User: How does a minibinder grip a site where a few nonpolar side chains lie among many charged ones? The target is a bacterial ASCH domain-containing protein.

Target sequence: MHASVEAMWRSFLHSRGETPETSQLRLSSFHFCDKEHDADLCARLVVAGVKRATSPSLWFFESRAERLPAVGDLHVITNWAGEAQCVVRTTQVEVVPFDQVTEEHAAAEGEGDGTLAWWRRVHWEYYARELSGTQFERRADMPIVCERFERIW

Starting binder: MEPPFTEEEYLALIYFYIDLFRELRRRAGNGDKELLRKADEAKAIILALQKERYRFFGPHFSGQ

Predicted starting complex, target first:
């Protein structure tokens, strides 16, 4: 874990009158995307408020035996190198089939041209990579976890 | 068809317009409608440059 993540988390907790030792909140961090240029760009888009959503599949969580994201979850967003960029809070979570993801969600992702057509093309290929090595294979009706979030720090 | 910019140049333009968007939003606050409109234009340019970057250099995918 890059030292900037712990520093940003401490700074955020301090803004709430808390320390890591006194807070009930737990540090969690990640970068978006599976490639360096995209991870770095996505972090900048989140910091700017252009990217306000993400779309992991439900099968990503099931294959790792991890709980689904929940409204109120906090994460330190990093770039590819793991350097802290901001803190986000999950504001909405909805599980929908891939072929029912909406134009509004695609626009909230703030990636590419912001269209549903672009979103579908890119995410179809992403889910093939996301599910590689798992028992799941991508399908048009696969469940997608449509998360909305806001930058809070 | 040849791209008008290298991928690196596209990224530099995108970063420039991201910074412009942030500054326009900061200056506008919640009251200056002309600056908010200019911020929306900057956001549209970010998205258009991303579309062109994707078109010429393939998707460098961005999901979680």
């Amino acid at each position: 874990m890059h030292a900037s993540v712990e520093a940003m988390w401490r700074s955020f907790l301090h803004s709430r009158g808390e320390t890591p030792e006194t807070s009930q909140l737990r540090l969690s961090s990640f970068h978006f995307c599976d490639k360096e240029h995209d991870a770095d760009l996505c972090a900048r888009l989140v910091v700017a408020g252009v990217k306000r959503a993400t779309s992991p599949s439900l099968w990503f969580f099931e294959s790792r035996a991890e709980r689904l994201p929940a409204v109120g979850d906090l994460h330190v967003i990093t770039n590819w190198a793991g350097e802290a960029q901001c803190v986000v809070r999950t504001t909405q979570v909805e599980v929908v089939p891939f072929d029912q993801v909406t134009e509004e969600h695609a626009a909230a992702e703030g990636e590419g041209d912001g269209t549903l057509a672009w979103w579908r093309r890119v995410h179809w290929e992403y889910y093939a990579r996301e599910l590689s090595g798992t028992q799941f294979e991508r399908r048009a009706d696969m469940p997608i976890v449509c998360e909305r979030f806001e930058r809070i720090w | 068809m040849e791209p008008p910019f290298t991928e690196e140049e596209y990224l530099a333009l995108i970063y420039f317009y991201i910074d412009l968007f942030r500054e326009l939003r900061r200056r506008a606050g919640n009251g200056d409608k002309e600056l908010l409109r200019k911020a929306d234009e900057a956001k549209a340019i970010i998205l258009a440059l991303q579309k062109e970057r994707y078109r010429f250099f393939g998707p460098h995918f961005s999901g979680q």

Model: It has to cover the nonpolar patches without leaving buried charges unpaired. The structures here, and every verdict on binding, are computed rather than measured. Each mutant is compared with the template, the best design so far.

User: The first mutant has isoleucine in place of Leu47, which touches target Asp113, and arginine in place of Tyr54, which touches target Trp118 and Arg121. True or false: predicted binding weakens.

Model: True, by a wide margin, and no reliable pose emerges. Arginine may repel target Arg121, but either edit could be responsible.

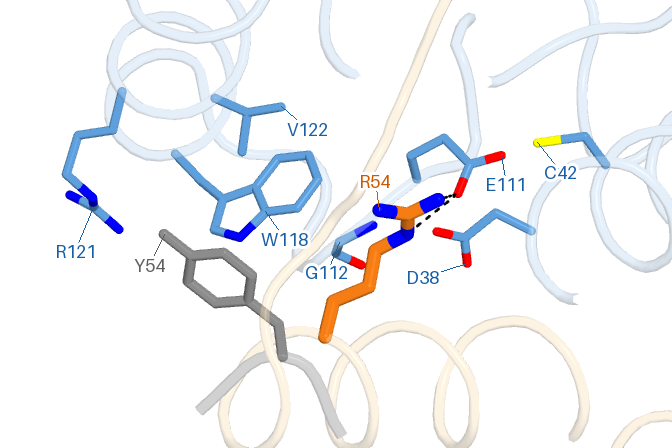
Arginine in place of Tyr54 near target Trp118 and Arg121, with the old side chain gray, the new one orange and target residues blue. The close-ups each come from a single predicted structure, whose polar contacts are dashed; the text counts only contacts that most of the models share.

User: Gain, loss or no change from methionine in place of Gln50, which touches target Gly112, plus histidine in place of Gln64, which only grazes the target?

Model: A predicted gain, and this becomes the template. Binder Met50 meets target Leu45 and Glu111, while His64 stays peripheral. Added nonpolar contact may help, though neither edit is isolated.

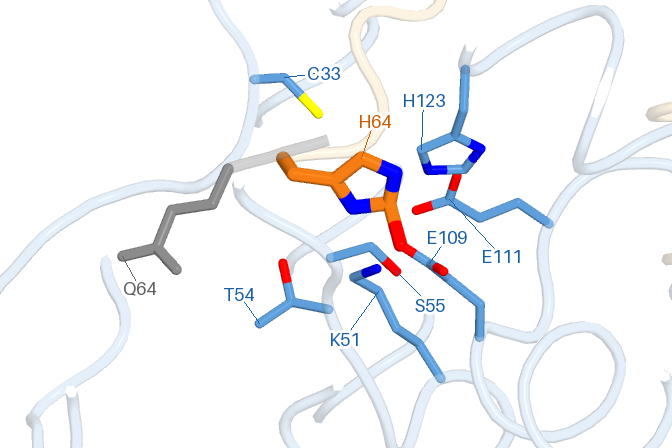
Histidine in place of Gln64, near target Cys33 and Thr54.

User: Binder Tyr15 rests on target Leu41 and Arg44. Assess whether histidine in place of Tyr15, with glutamine in place of the peripheral His64, damages binding.

Model: It does; predicted binding suffers badly. Binder His15 keeps both neighbors and hydrogen-bonds to target Arg44, while Gln64 makes no lasting contact. The smaller ring may cover less surface, but both edits could matter.

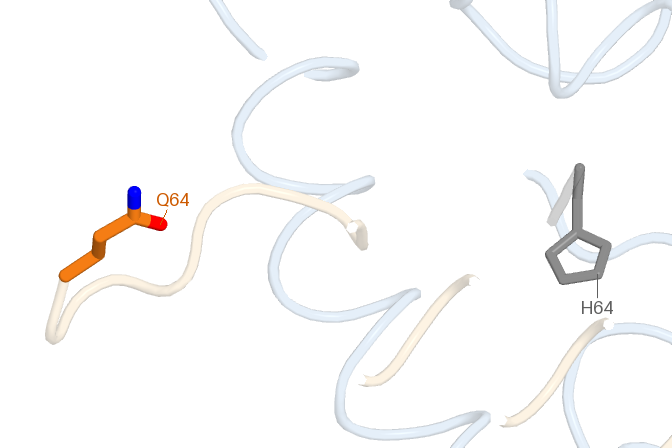
Glutamine in place of His64, with the old binder laid onto the new pose and no target residue close enough to draw.

User: Binder Ile18 touches target Arg44 and Leu45, and binder Ser62 touches target Tyr126. True or false: glutamine in place of Ile18 with aspartate in place of Ser62 weakens binding.

Model: True; predicted binding is far worse, with no dependable pose. Added polarity against nonpolar surface is a possible cause.

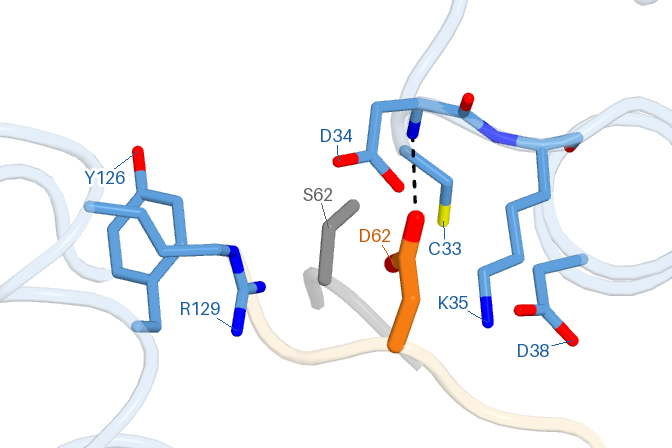
Aspartate in place of Ser62, near target Asp34, Asp38 and Tyr126.

User: Gain, loss or no change from aspartate in place of Arg55, a second-helix residue with no stable target contact?

Model: A large predicted gain, carried into the template. Binder Asp55 forms a salt bridge with target Arg121. That pairing apparently outweighs the cost to binder Lys51, which loses its bridge to target Asp113 and now lies near the same arginine.

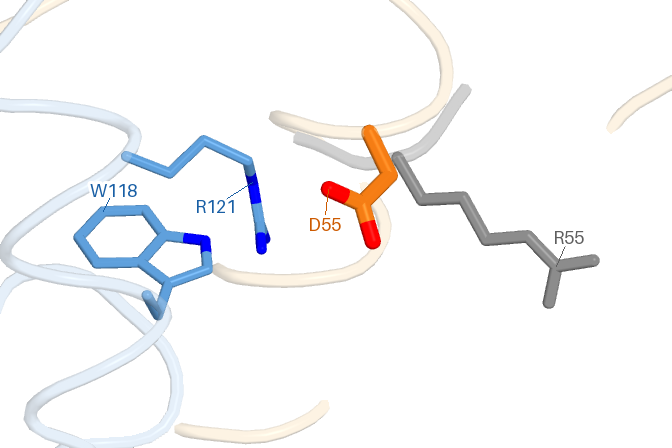
Aspartate in place of Arg55, near target Trp118 and Arg121.

User: Binder Asn30 has no steady partner, while Phe61 touches target Glu111, Val122 and Tyr126. Assess whether aspartate in place of Asn30 with methionine in place of Phe61 damages binding.

Model: It doesn't; predicted binding is stable, and the template stays. Binder Met61 keeps only target Glu111, suggesting that this loop can spare the ring's other contacts.

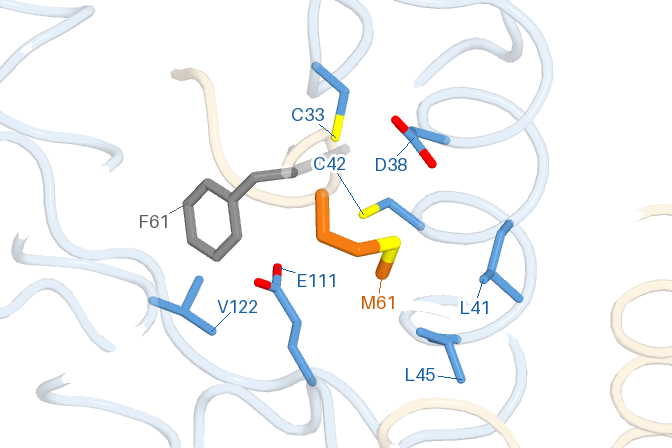
Methionine in place of Phe61, near target Glu111 and Val122.

User: True or false: methionine in place of Phe61 alone weakens binding.

Model: False; it is predicted to bind about as well, so the template stands. Binder Met61 touches target Glu111 and makes a backbone hydrogen bond with target Arg129. The edit at binder position 30 therefore looks neutral too.

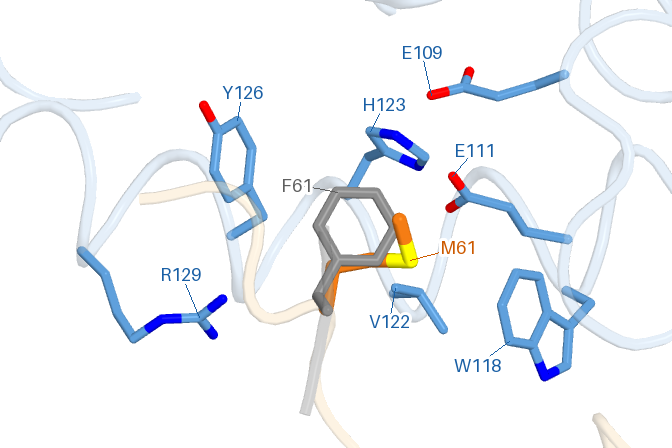
Methionine in place of Phe61, near target Glu111, Tyr126 and Arg129.

User: Gain, loss or no change from leucine in place of Lys43, which sits near the like-charged target Arg52?

Model: No predicted change, and the edit is not kept. Binder Leu43 touches target Val50, but trading repulsion for packing seems to matter little here.

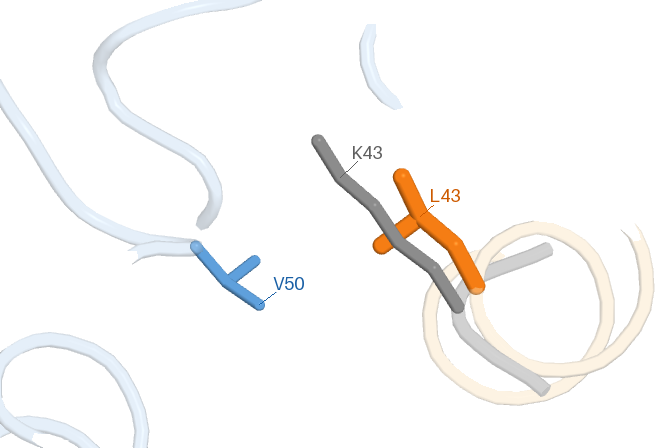
Leucine in place of Lys43, near target Val50.

User: Assess whether binding is damaged by tryptophan in place of Tyr15, over target Leu41 and Arg44, plus glutamate in place of Phe61, against target Glu111, Val122 and Tyr126.

Model: It is; modelled binding suffers. Binder Trp15 trades target Leu41 for Asp40. Binder Glu61 pairs with target Arg129 but also presses against target Asp34. Lost leucine packing or charge repulsion could explain it.

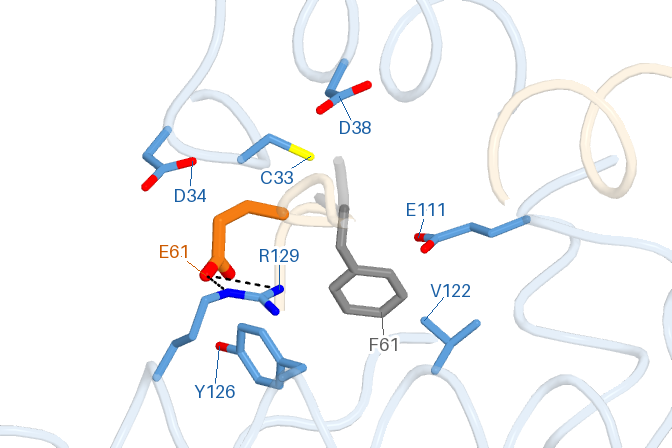
Glutamate in place of Phe61, near target Asp34 and Arg129.

User: Binder Met50 touches target Leu41, Leu45 and Glu111, and binder Tyr54 touches target Trp118 and Val122. True or false: asparagine in place of Met50 with phenylalanine in place of Tyr54 weakens binding.

Model: True, it is predicted to bind less well. The pose shifts, with binder Phe54 keeping both partners and Asn50 scarcely reaching the target. Asparagine may be too short, though the missing hydroxyl could contribute.

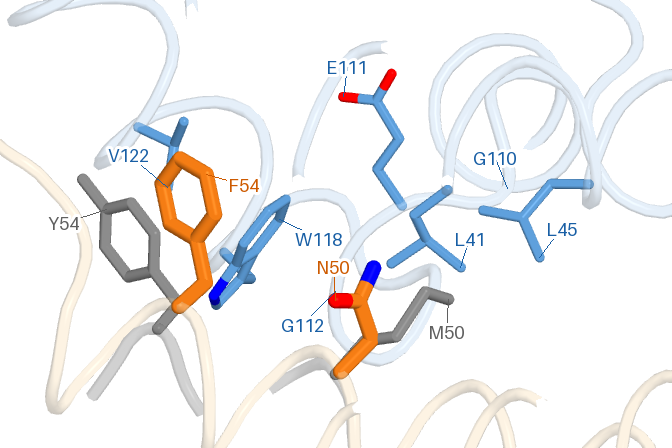
Asparagine in place of Met50 and phenylalanine in place of Tyr54, near target Leu45, Trp118 and Val122.

User: Gain, loss or no change from serine in place of Ile18, which lies against target Leu45?

Model: A large predicted loss. Binder Ser18 only brushes target Leu45 and Ala48, probably leaving this nonpolar patch poorly covered.

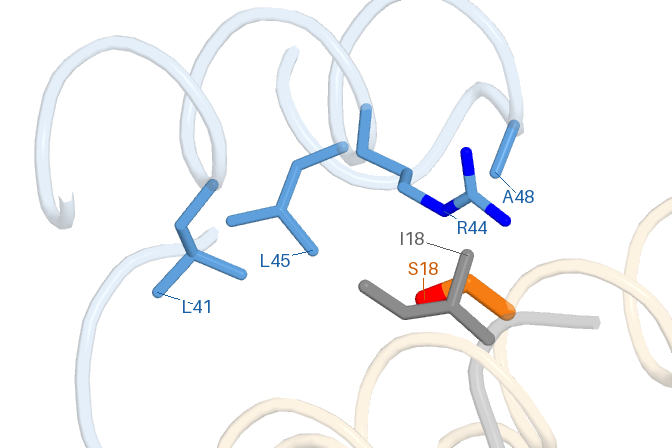
Serine in place of Ile18, near target Leu45 and Ala48.

User: Assess whether arginine in place of Phe21, which covers target Ala48 and Val50, damages binding.

Model: It doesn't; computed binding holds, and the template is unchanged. Binder Arg21 hydrogen-bonds to the backbone of target Ala48, perhaps offsetting the lost packing.

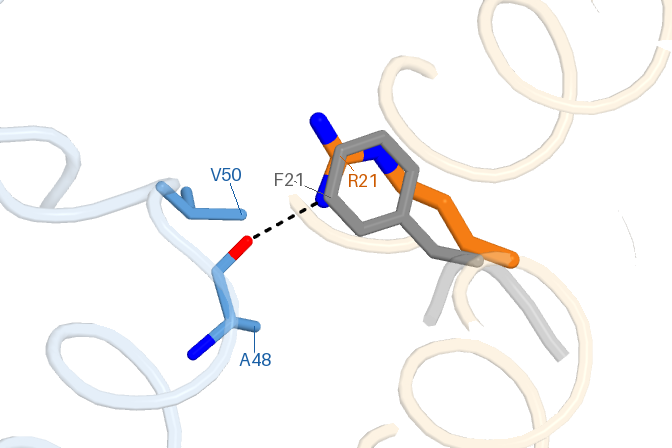
Arginine in place of Phe21, near target Ala48 and Val50.

User: Binder Lys51 touches target Asp113 and Trp118, close to target Arg121. True or false: leucine in place of Lys51 weakens binding.

Model: True; predicted binding falls sharply. Leucine keeps both packing partners and removes a repulsion, so the contacts don't explain the loss.

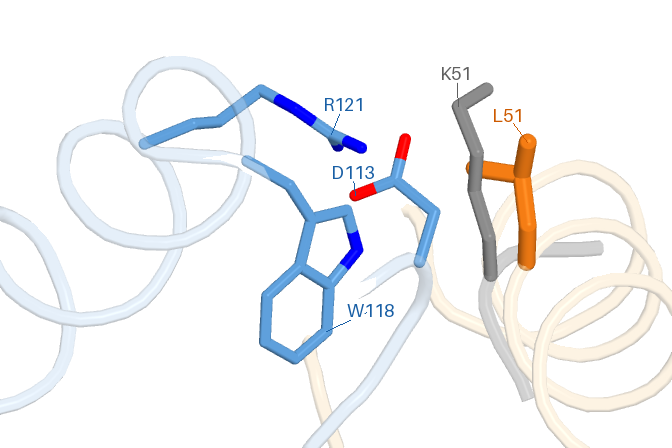
Leucine in place of Lys51, near target Asp113, Trp118 and Arg121.

User: Gain, loss or no change from valine in place of Leu11, on target His37, plus phenylalanine in place of Leu47, on target Gly112 and Asp113?

Model: A predicted loss. Binder Val11 keeps its partner, while Phe47 meets target Val50, Gly110 and Asp113. The ring may fit this loop poorly, or the shorter valine may pack less well.

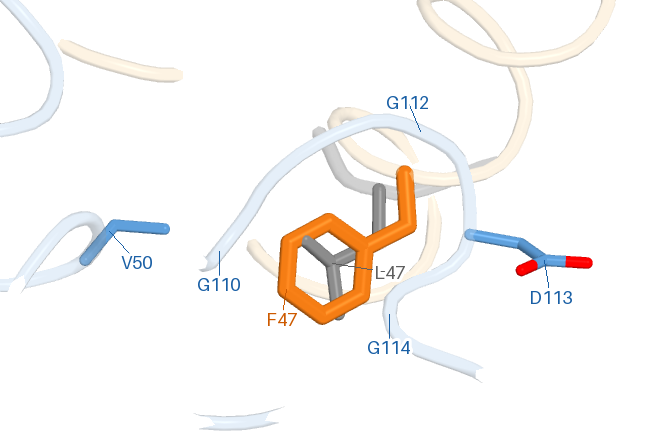
Phenylalanine in place of Leu47, near target Val50, Gly110 and Asp113.

User: Binder Arg22 touches target Ala48 near target Arg151, and binder Met50 touches target Leu41, Leu45 and Glu111. Assess whether methionine in place of Arg22 with glutamine in place of Met50 damages binding.

Model: It doesn't; predicted binding improves, and both edits enter the template. In a shifted pose, binder Met22 covers target Val47 and Ala48. Binder Gln50 keeps both leucine contacts and hydrogen-bonds to the backbone of target Gly110 and Gly112. Those bonds, relief of charge repulsion or both may account for it.

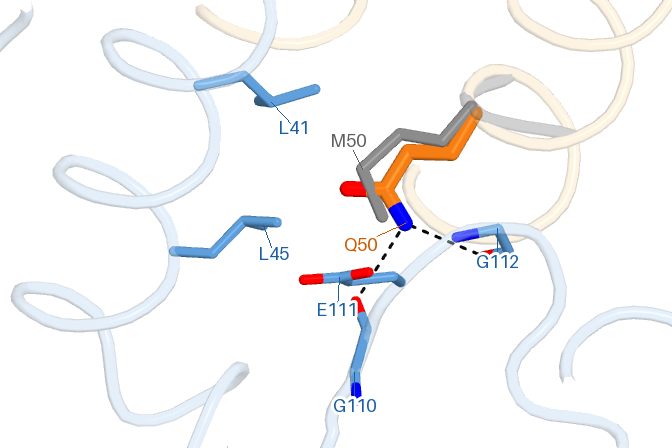
Glutamine in place of Met50, near target Leu45, Gly110 and Gly112.

User: True or false: histidine in place of Tyr54, which rests on target Trp118 and Val122, weakens binding.

Model: False; predicted binding is about equal, and the template stays. The pose shifts and histidine keeps only target Trp118, so a smaller aromatic ring may suffice.

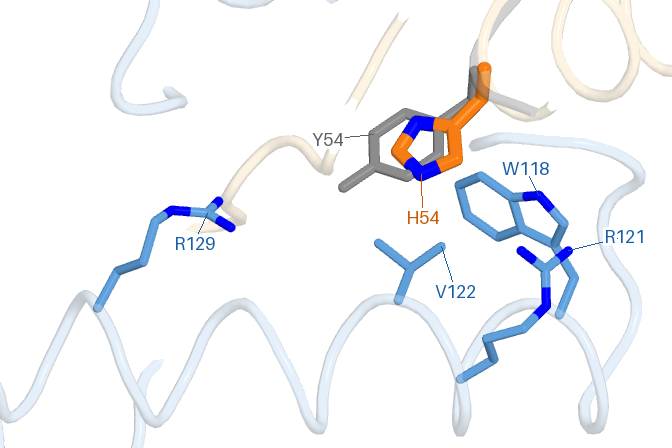
Histidine in place of Tyr54, near target Trp118, Arg121 and Val122.

User: Gain, loss or no change from isoleucine in place of that same Tyr54?

Model: A predicted loss. Isoleucine also touches target Trp118, but the pose shifts and binder Gln50 loses target Leu45 and its backbone hydrogen bonds. A flat ring may seat this helix better than a branched chain.

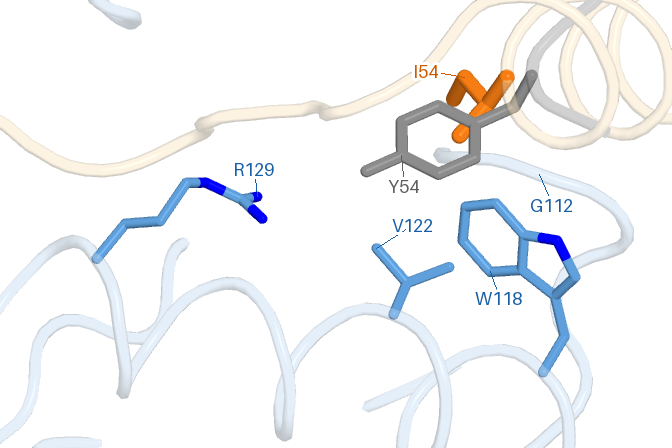
Isoleucine in place of Tyr54, near target Gly112, Trp118 and Val122.

User: Which design ranks best overall?

Model: The one carrying Met22, Asp55 and His64. Its interface is confidently modelled, and it is predicted to bind far better than the start.

Final binder: MEPPFTEEEYLALIYFYIDLFMELRRRAGNGDKELLRKADEAKAIILALQKERYDFFGPHFSGH

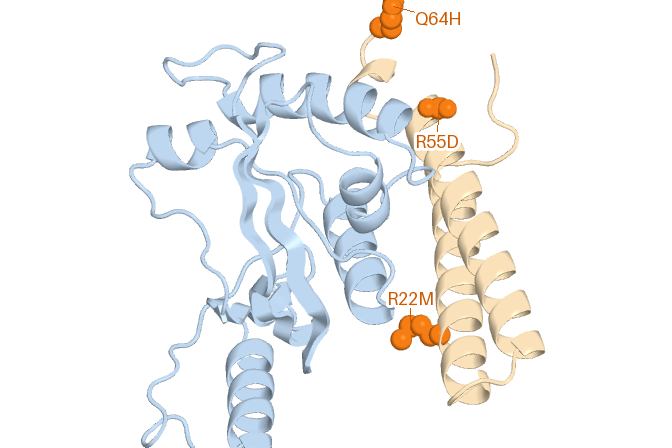
The final complex, with the target pale blue, the binder pale orange and side chains that differ from the start as orange spheres.

User: What does this target want from a binder?

Model: On the binder's first helix, the predictions favor substantial nonpolar cover: Tyr15 on target Leu41 and Arg44, Ile18 on target Leu45, and perhaps Met22 on target Val47 and Ala48. On the second, they favor Asp55 paired with target Arg121, an aromatic ring at position 54 against target Trp118, Lys51 beside target Asp113, and a side chain at position 50 long enough to reach the target's leucines. Binder Asp19 and Arg53 form salt bridges with target Arg44 and Asp38 respectively, though no mutant tests them.

Binder positions 21, 43 and 61 tolerate some change. The predictions argue against a small polar residue at 18, leucine at 51 and isoleucine at 54.